Side-chain recognition between a nanobody and a Chryseobacterium protein

The target was the secretion system C-terminal sorting domain-containing protein of the Chryseobacterium group.

Target sequence, possibly a single domain: MAVSDVNKVSFKYYPNPVKDILTLSSSEKVNSISIYNVAGQLIKSNKDANTIDMSTLSTGIYLIKTNIGSEIQTFKVIKK

Starting nanobody, numbered sequentially along the chain: EVQLVESGGGLVQAGGSLRLSCVASGITDPGAWQAWYRQPPGNERDWVATIFDDYIVYADSVKGRFTVSRDNAKNTLYLQMNSLEPEDTATYYCWDIQKTIWGQGTLVTVSS

The two are predicted to dock like this:
Amino acid sequence: MAVSDVNKVSFKYYPNPVKDILTLSSSEKVNSISIYNVAGQLIKSNKDANTIDMSTLSTGIYLIKTNIGSEIQTFKVIKK
Amino acid sequence: EVQLVESGGGLVQAGGSLRLSCVASGITDPGAWQAWYRQPPGNERDWVATIFDDYIVYADSVKGRFTVSRDNAKNTLYLQMNSLEPEDTATYYCWDIQKTIWGQGTLVTVSS
């Protein structure tokens, strides 16, 4: 079964859990990274960078929204 | 192009129940990150609950009374509200985190 969705751009993110810096790796340009808490509140964002500093955030689950190429990607990470 | 349309709001007496629906038009990701918010009259929007993947998180004020569910075949997010109190009176909105879009809202009025 092809559970195909609109998130076709291949990328990696690491580390997870993350202590300090979250890094995204993709052949497409990472245009932005936005960090949301579980309430959907925007905590932090950047532009034109494939890393984002999470060192000041509390331990927990965070939602990441990233624009890679022309696509929006979302995933969760664990902050330790 | 995605639009969110909430429905199911209305007037209900305290202790009653309502079920809200949020229908997404267009193609949506089955694991989409969606939330319910509410805006009491004269106040800011307050977070109610979030669903992402198989995970659901509730605000403390609604735990045990409200239940979120999702029917991916119908592209519909639900909020079952039980044991309603007057402080639950608000316009309820659904929100899609990935697309950063809000619905138009549906008014819930809980009378004492």

All structures and effects on binding described here were computed, and none was tested by experiment.

1. The first round made two swaps in the binder, V57F in CDR2 and Q98K in CDR3. V57 had touched target V38, while Q98 had touched target T74 and made a backbone hydrogen bond to K65. The variant ranked better and became the current lead. In a shifted pose, F57 spanned target V38 and I61, and K98 lay against target I72 and T74. Broader hydrophobic contact may have helped, although the swaps were not separated.

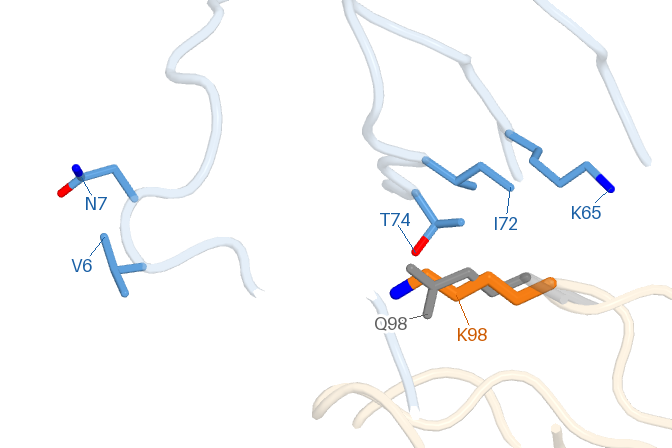
Q98K near target V6, N7, K65, I72 and T74, with the old side chain gray, the new one orange and target residues blue. The close-ups each come from a single predicted structure, whose polar contacts are dashed; a bond that most other predictions lack is treated as absent in the text.

2. F57L replaced the ring lying across target V38 and I61. The variant was inferior by the score and was dropped. It could not be placed reliably on the target, suggesting that hydrophobic character alone did not replace the broad, flat face of phenylalanine.

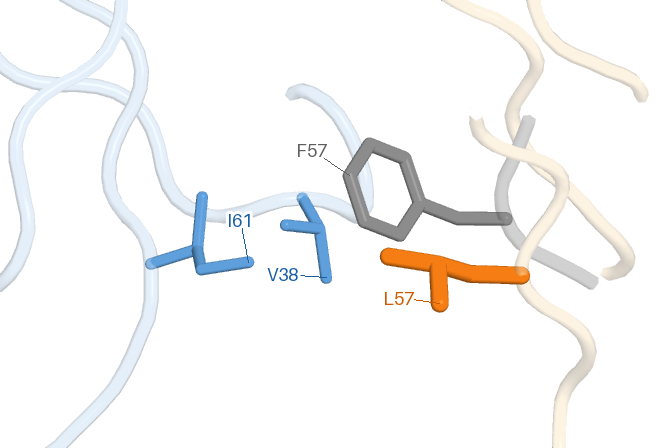
F57L beside target V38 and I61.

3. This round combined D29E and A32Q in CDR1, F52V in CDR2 and I97F in CDR3. D29 and A32 had lacked steady contacts, F52 had touched target L63, T74, F75 and K76, and I97 had touched target Y36. Predicted to bind more tightly, the variant became the current lead. The pose shifted, and F97 met target Y36, L63, K65 and T74, with a backbone hydrogen bond to K65. V52 kept only target L63, binder D53 gained a salt bridge to target K76, and E29 and Q32 found no steady partner. The ring at 97 plausibly covered the target's strands more fully.

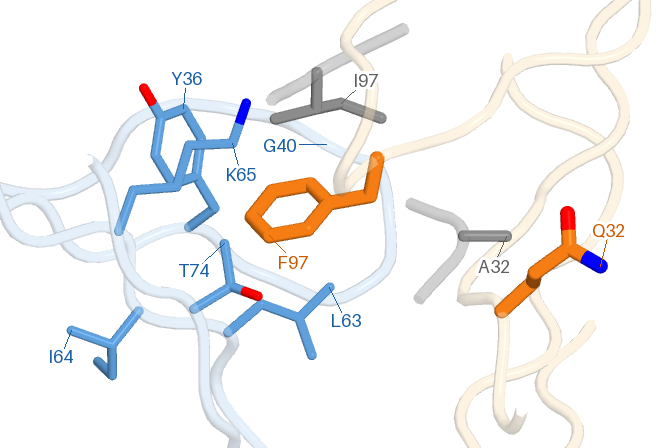
I97F and A32Q, with target Y36, L63, K65 and T74.

4. F97Y and T100L altered CDR3, where F97 had rested on the strands around target L63 and T100 had hydrogen-bonded to target K65. The pair ranked far worse. Y97 bonded to the backbone of target V38 and G40 but lost Y36, K65 and T74, while L100 touched target K65 without a hydrogen bond. The hydroxyl may have drawn the ring from a more favorable seat.

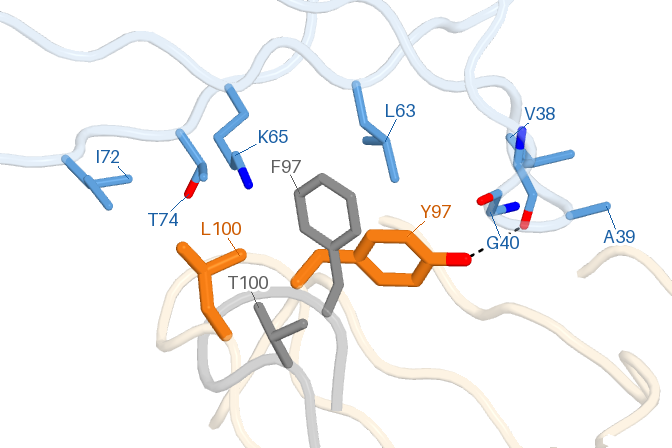
F97Y and T100L, with target V38, G40, L63 and K65.

5. E29Y changed a residue without a steady partner, and D53N changed the CDR2 acid paired with target K76. Binding was predicted to be weaker. Neither new residue held a contact, so the lost charge pairing was the likelier cause.

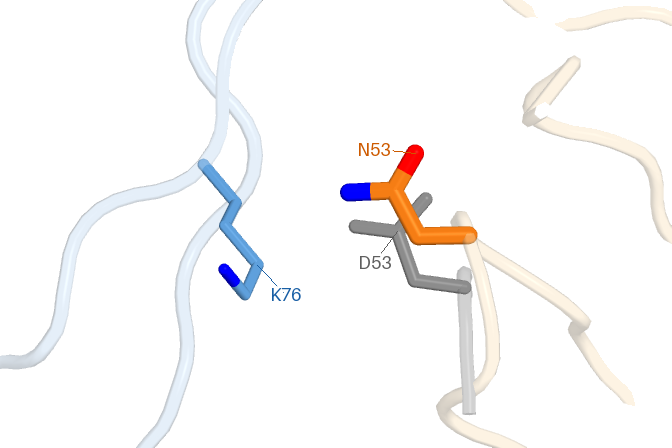
D53N near target K76.

6. D53G and F97M replaced the partner of target K76 and the ring against target Y36, L63, K65 and T74. By the score, the result was far inferior. The pose moved, the salt bridge vanished, and M97 retained only target Y36 and K65, including the backbone bond. Either the missing charge or the narrower coverage could have been responsible.

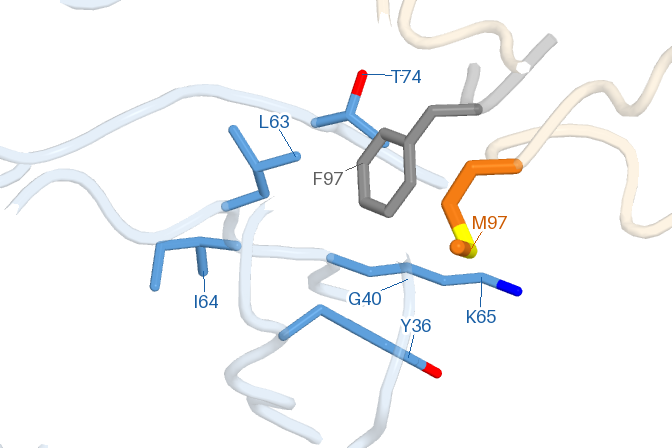
F97M among target Y36, L63, K65 and T74.

7. V52F, Y55I and F57L in CDR2 accompanied K98S. On the target, V52 had touched L63, Y55 had touched I61 and K76, F57 had covered V38 and I61, and K98 had grazed K65 and T74. The combination ranked far worse. No dependable pose emerged to explain this, although F57L had already been unfavorable alone.

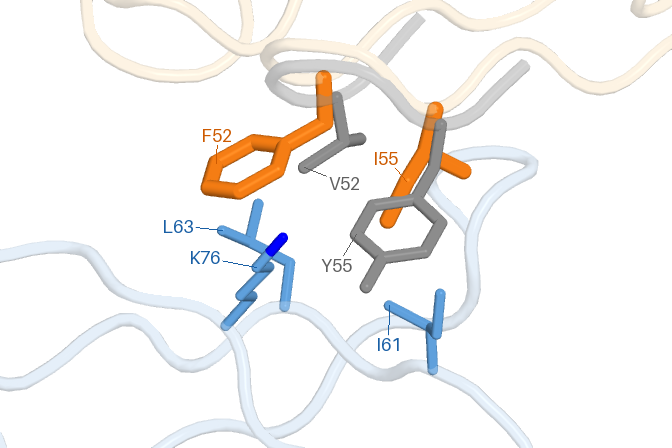
V52F and Y55I, with target I61, L63 and K76.

8. Y55N replaced the ring against target I61 and K76, and K98L replaced the lysine brushing target K65 and T74. The variant was predicted to bind more weakly. N55 kept only target I61, and L98 touched target T74. Binder V52 lost target L63, and binder F97 lost its backbone bond, so the cost may have spread beyond the swapped positions.

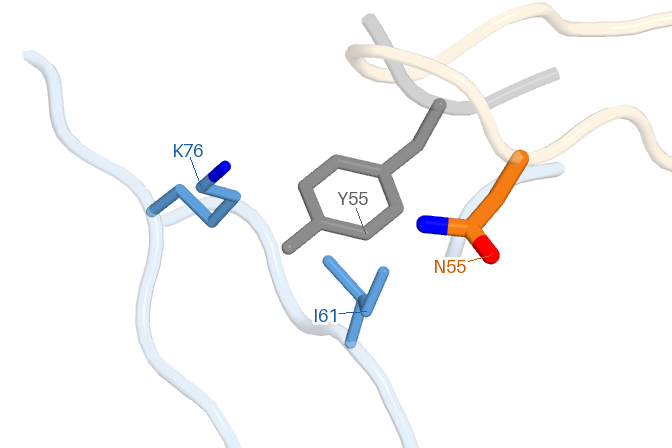
Y55N beside target I61 and K76.

9. W33F in CDR1 came with F57W, F97I and K98V. W33 had touched target L63, T74, F75 and K76, F57 had covered target V38 and I61, and the CDR3 pair had lain by target K65 and T74. This design was far inferior by the score. Its pose was too uncertain for contacts to be read, but reshaping three aromatic residues together may have spoiled the fit.

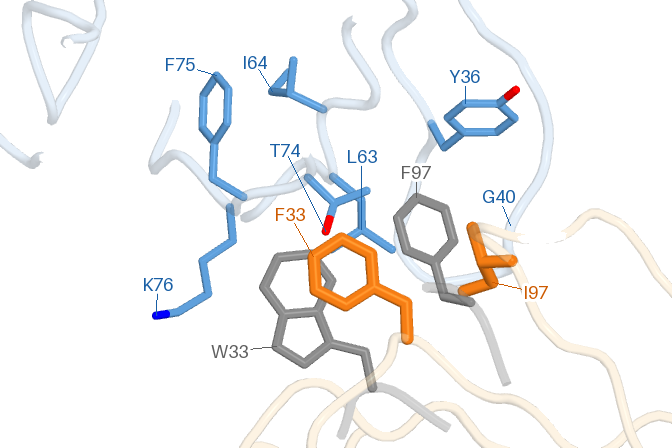
W33F and F97I, with target Y36, L63, T74, F75 and K76.

10. D53E lengthened the acid paired with target K76, and F57W enlarged the ring on target V38 and I61. The variant ranked worse. Both residues kept their partners, but the pose shifted, and binder W33 and F97 each traded some contacts for others. The bulkier side chains may have preserved local pairings at the expense of the overall fit.

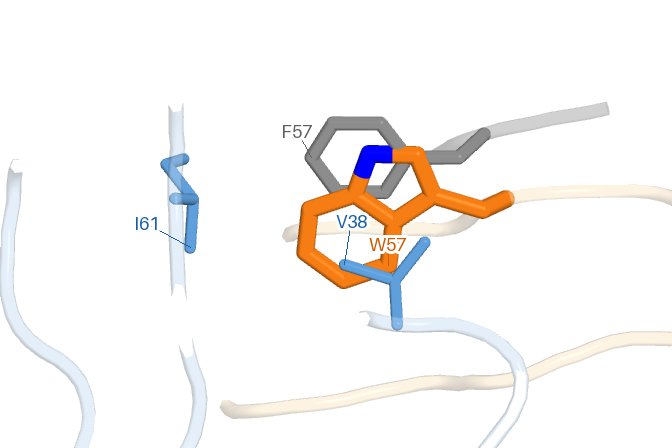
F57W beside target V38 and I61.

11. V52E and T100Q changed the valine against target L63 and the threonine bonded to target K65. Predicted binding was far weaker. No reliable arrangement was found; a charge beside hydrophobic target L63 was a plausible liability, though it was not tested alone.

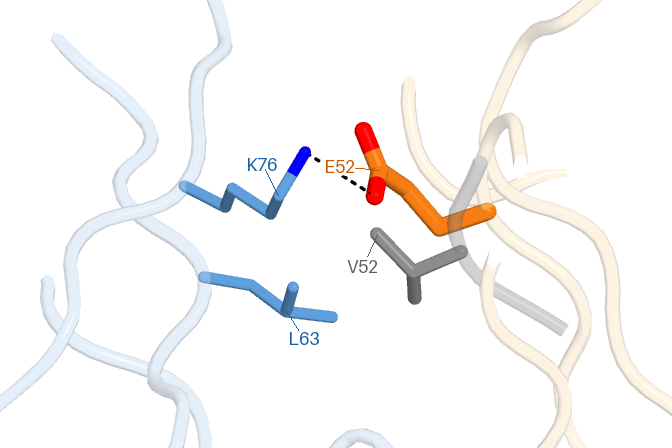
V52E near target L63 and K76.

12. F57V and F97I restored two starting residues, replacing the rings over target V38 and I61 and around target L63. The reversion ranked far worse. V57 reached only target V38, and I97 only target L63, without the backbone bond to K65. The two rings together thus appeared to supply coverage that smaller, branched side chains could not.

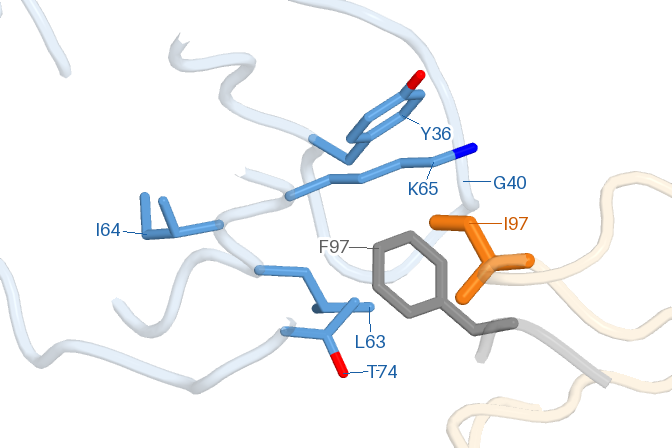
F97I among target Y36, L63, K65 and T74.

13. Y55F removed the hydroxyl from the residue touching target I61 and K76, while F57L replaced the ring on target V38 and I61. The outcome was far inferior by the score. Without a trustworthy pose, and with F57L already unfavorable alone, the hydroxyl's role remained unresolved.

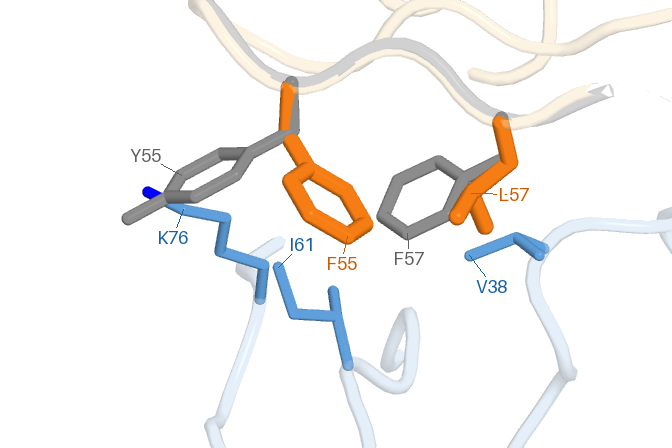
Y55F and F57L laid onto the earlier design's pose, with target V38, I61 and K76.

14. W33I alone replaced the CDR1 tryptophan that had touched target L63, T74, F75 and K76. The variant was superior by the score and became the current lead. I33 touched only target L63, but binder D53 now packed against target K76 and binder F97 reached target I64. The smaller side chain may have let these residues settle more closely.

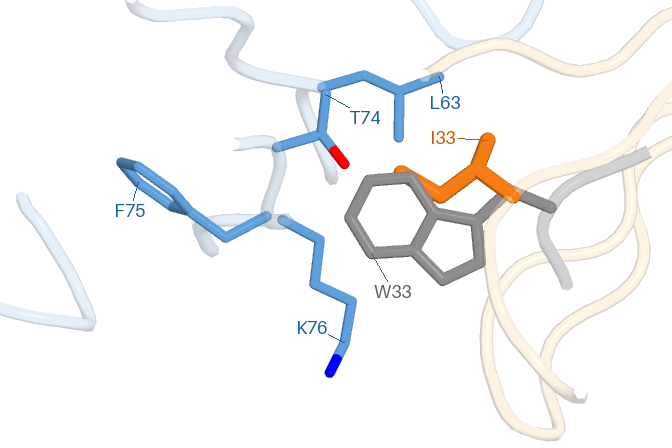
W33I beside target L63, T74, F75 and K76.

15. D53W, Y55E, F97Q and T100S were made together. On the target, D53 had paired with K76, Y55 had touched I61 and K76, F97 had covered the strands around L63, and T100 had bonded to K65. The variant was predicted to bind far more weakly. It had no credible pose, perhaps because a salt bridge and two aromatic contacts were removed at once.

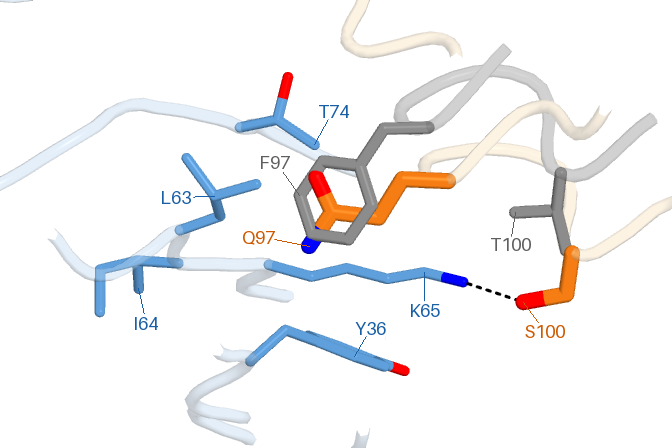
F97Q and T100S, with target Y36, L63, I64, K65 and T74.

16. I56T changed a CDR2 residue lacking steady target contact, and T100N changed the hydrogen-bond partner of target K65. The pair ranked better and was carried forward. T56 still had no steady partner and N100 only brushed target K65, but binder W95 gained contact with target G40, and binder K98 hydrogen-bonded to the backbone of target I72. The benefit may have been indirect and could not be assigned to either swap.

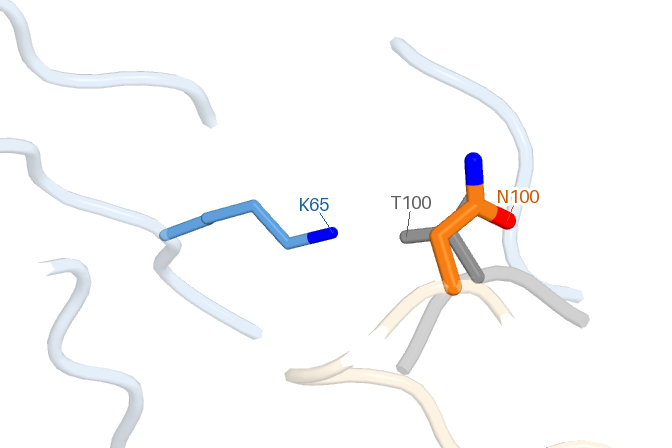
T100N near target K65.

17. K98I replaced the lysine that had touched target I72 and T74 and bonded to the I72 backbone. This single swap ranked far worse than the current lead. I98 kept only target T74, and binder F97 lost target I64. Lysine probably offered a combination of reach and hydrogen bonding that isoleucine lacked.

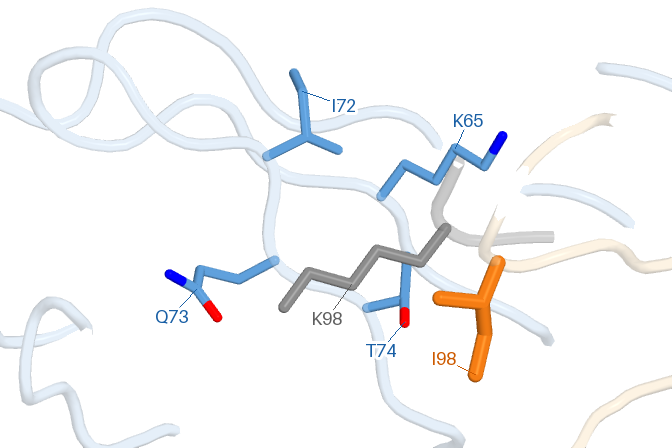
K98I among target K65, I72, Q73 and T74.

The best design came from round 16 and ranked far better than the start, with a confidently predicted interface. It carried D29E, A32Q, W33I, F52V, I56T, V57F, I97F, Q98K and T100N.

Its sequence: EVQLVESGGGLVQAGGSLRLSCVASGITEPGQIQAWYRQPPGNERDWVATIVDDYTFYADSVKGRFTVSRDNAKNTLYLQMNSLEPEDTATYYCWDFKKNIWGQGTLVTVSS

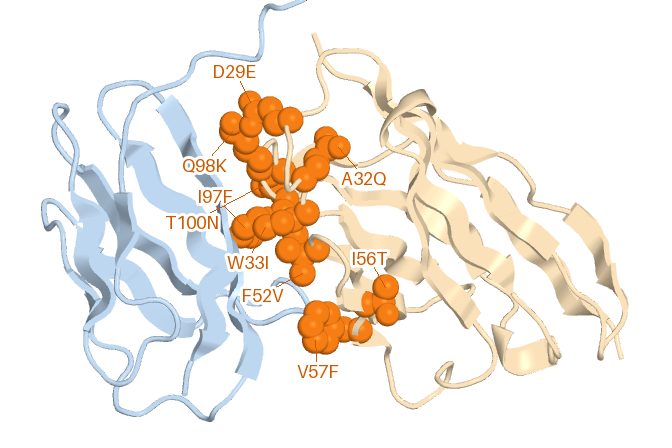
The whole final complex, with the target pale blue, the binder pale orange and side chains that differ from the start as orange spheres.

The predictions favored a binder with two phenylalanines: F57 across target V38 and I61, and F97 on the strand surface formed by target Y36, L63, I64, K65 and T74. Around them, they favored a short acid at binder 53 for target K76, and lysine at binder 98 for the backbone of target I72. Compact hydrophobic residues at binder 33 and 52 suited target L63, and binder Y55 covered target I61 and K76. Binder Y37, W47 and T50, never varied, held the target's V38 and A39 loop.

Single swaps argued most directly against leucine at binder 57 and isoleucine at 98. Combined swaps also cautioned against replacing F97 or Y55, enlarging F57, neutralizing or lengthening D53, and placing an acid at 52. Overall, the models favored side chains matched to their sites over those that were merely larger or more hydrophobic.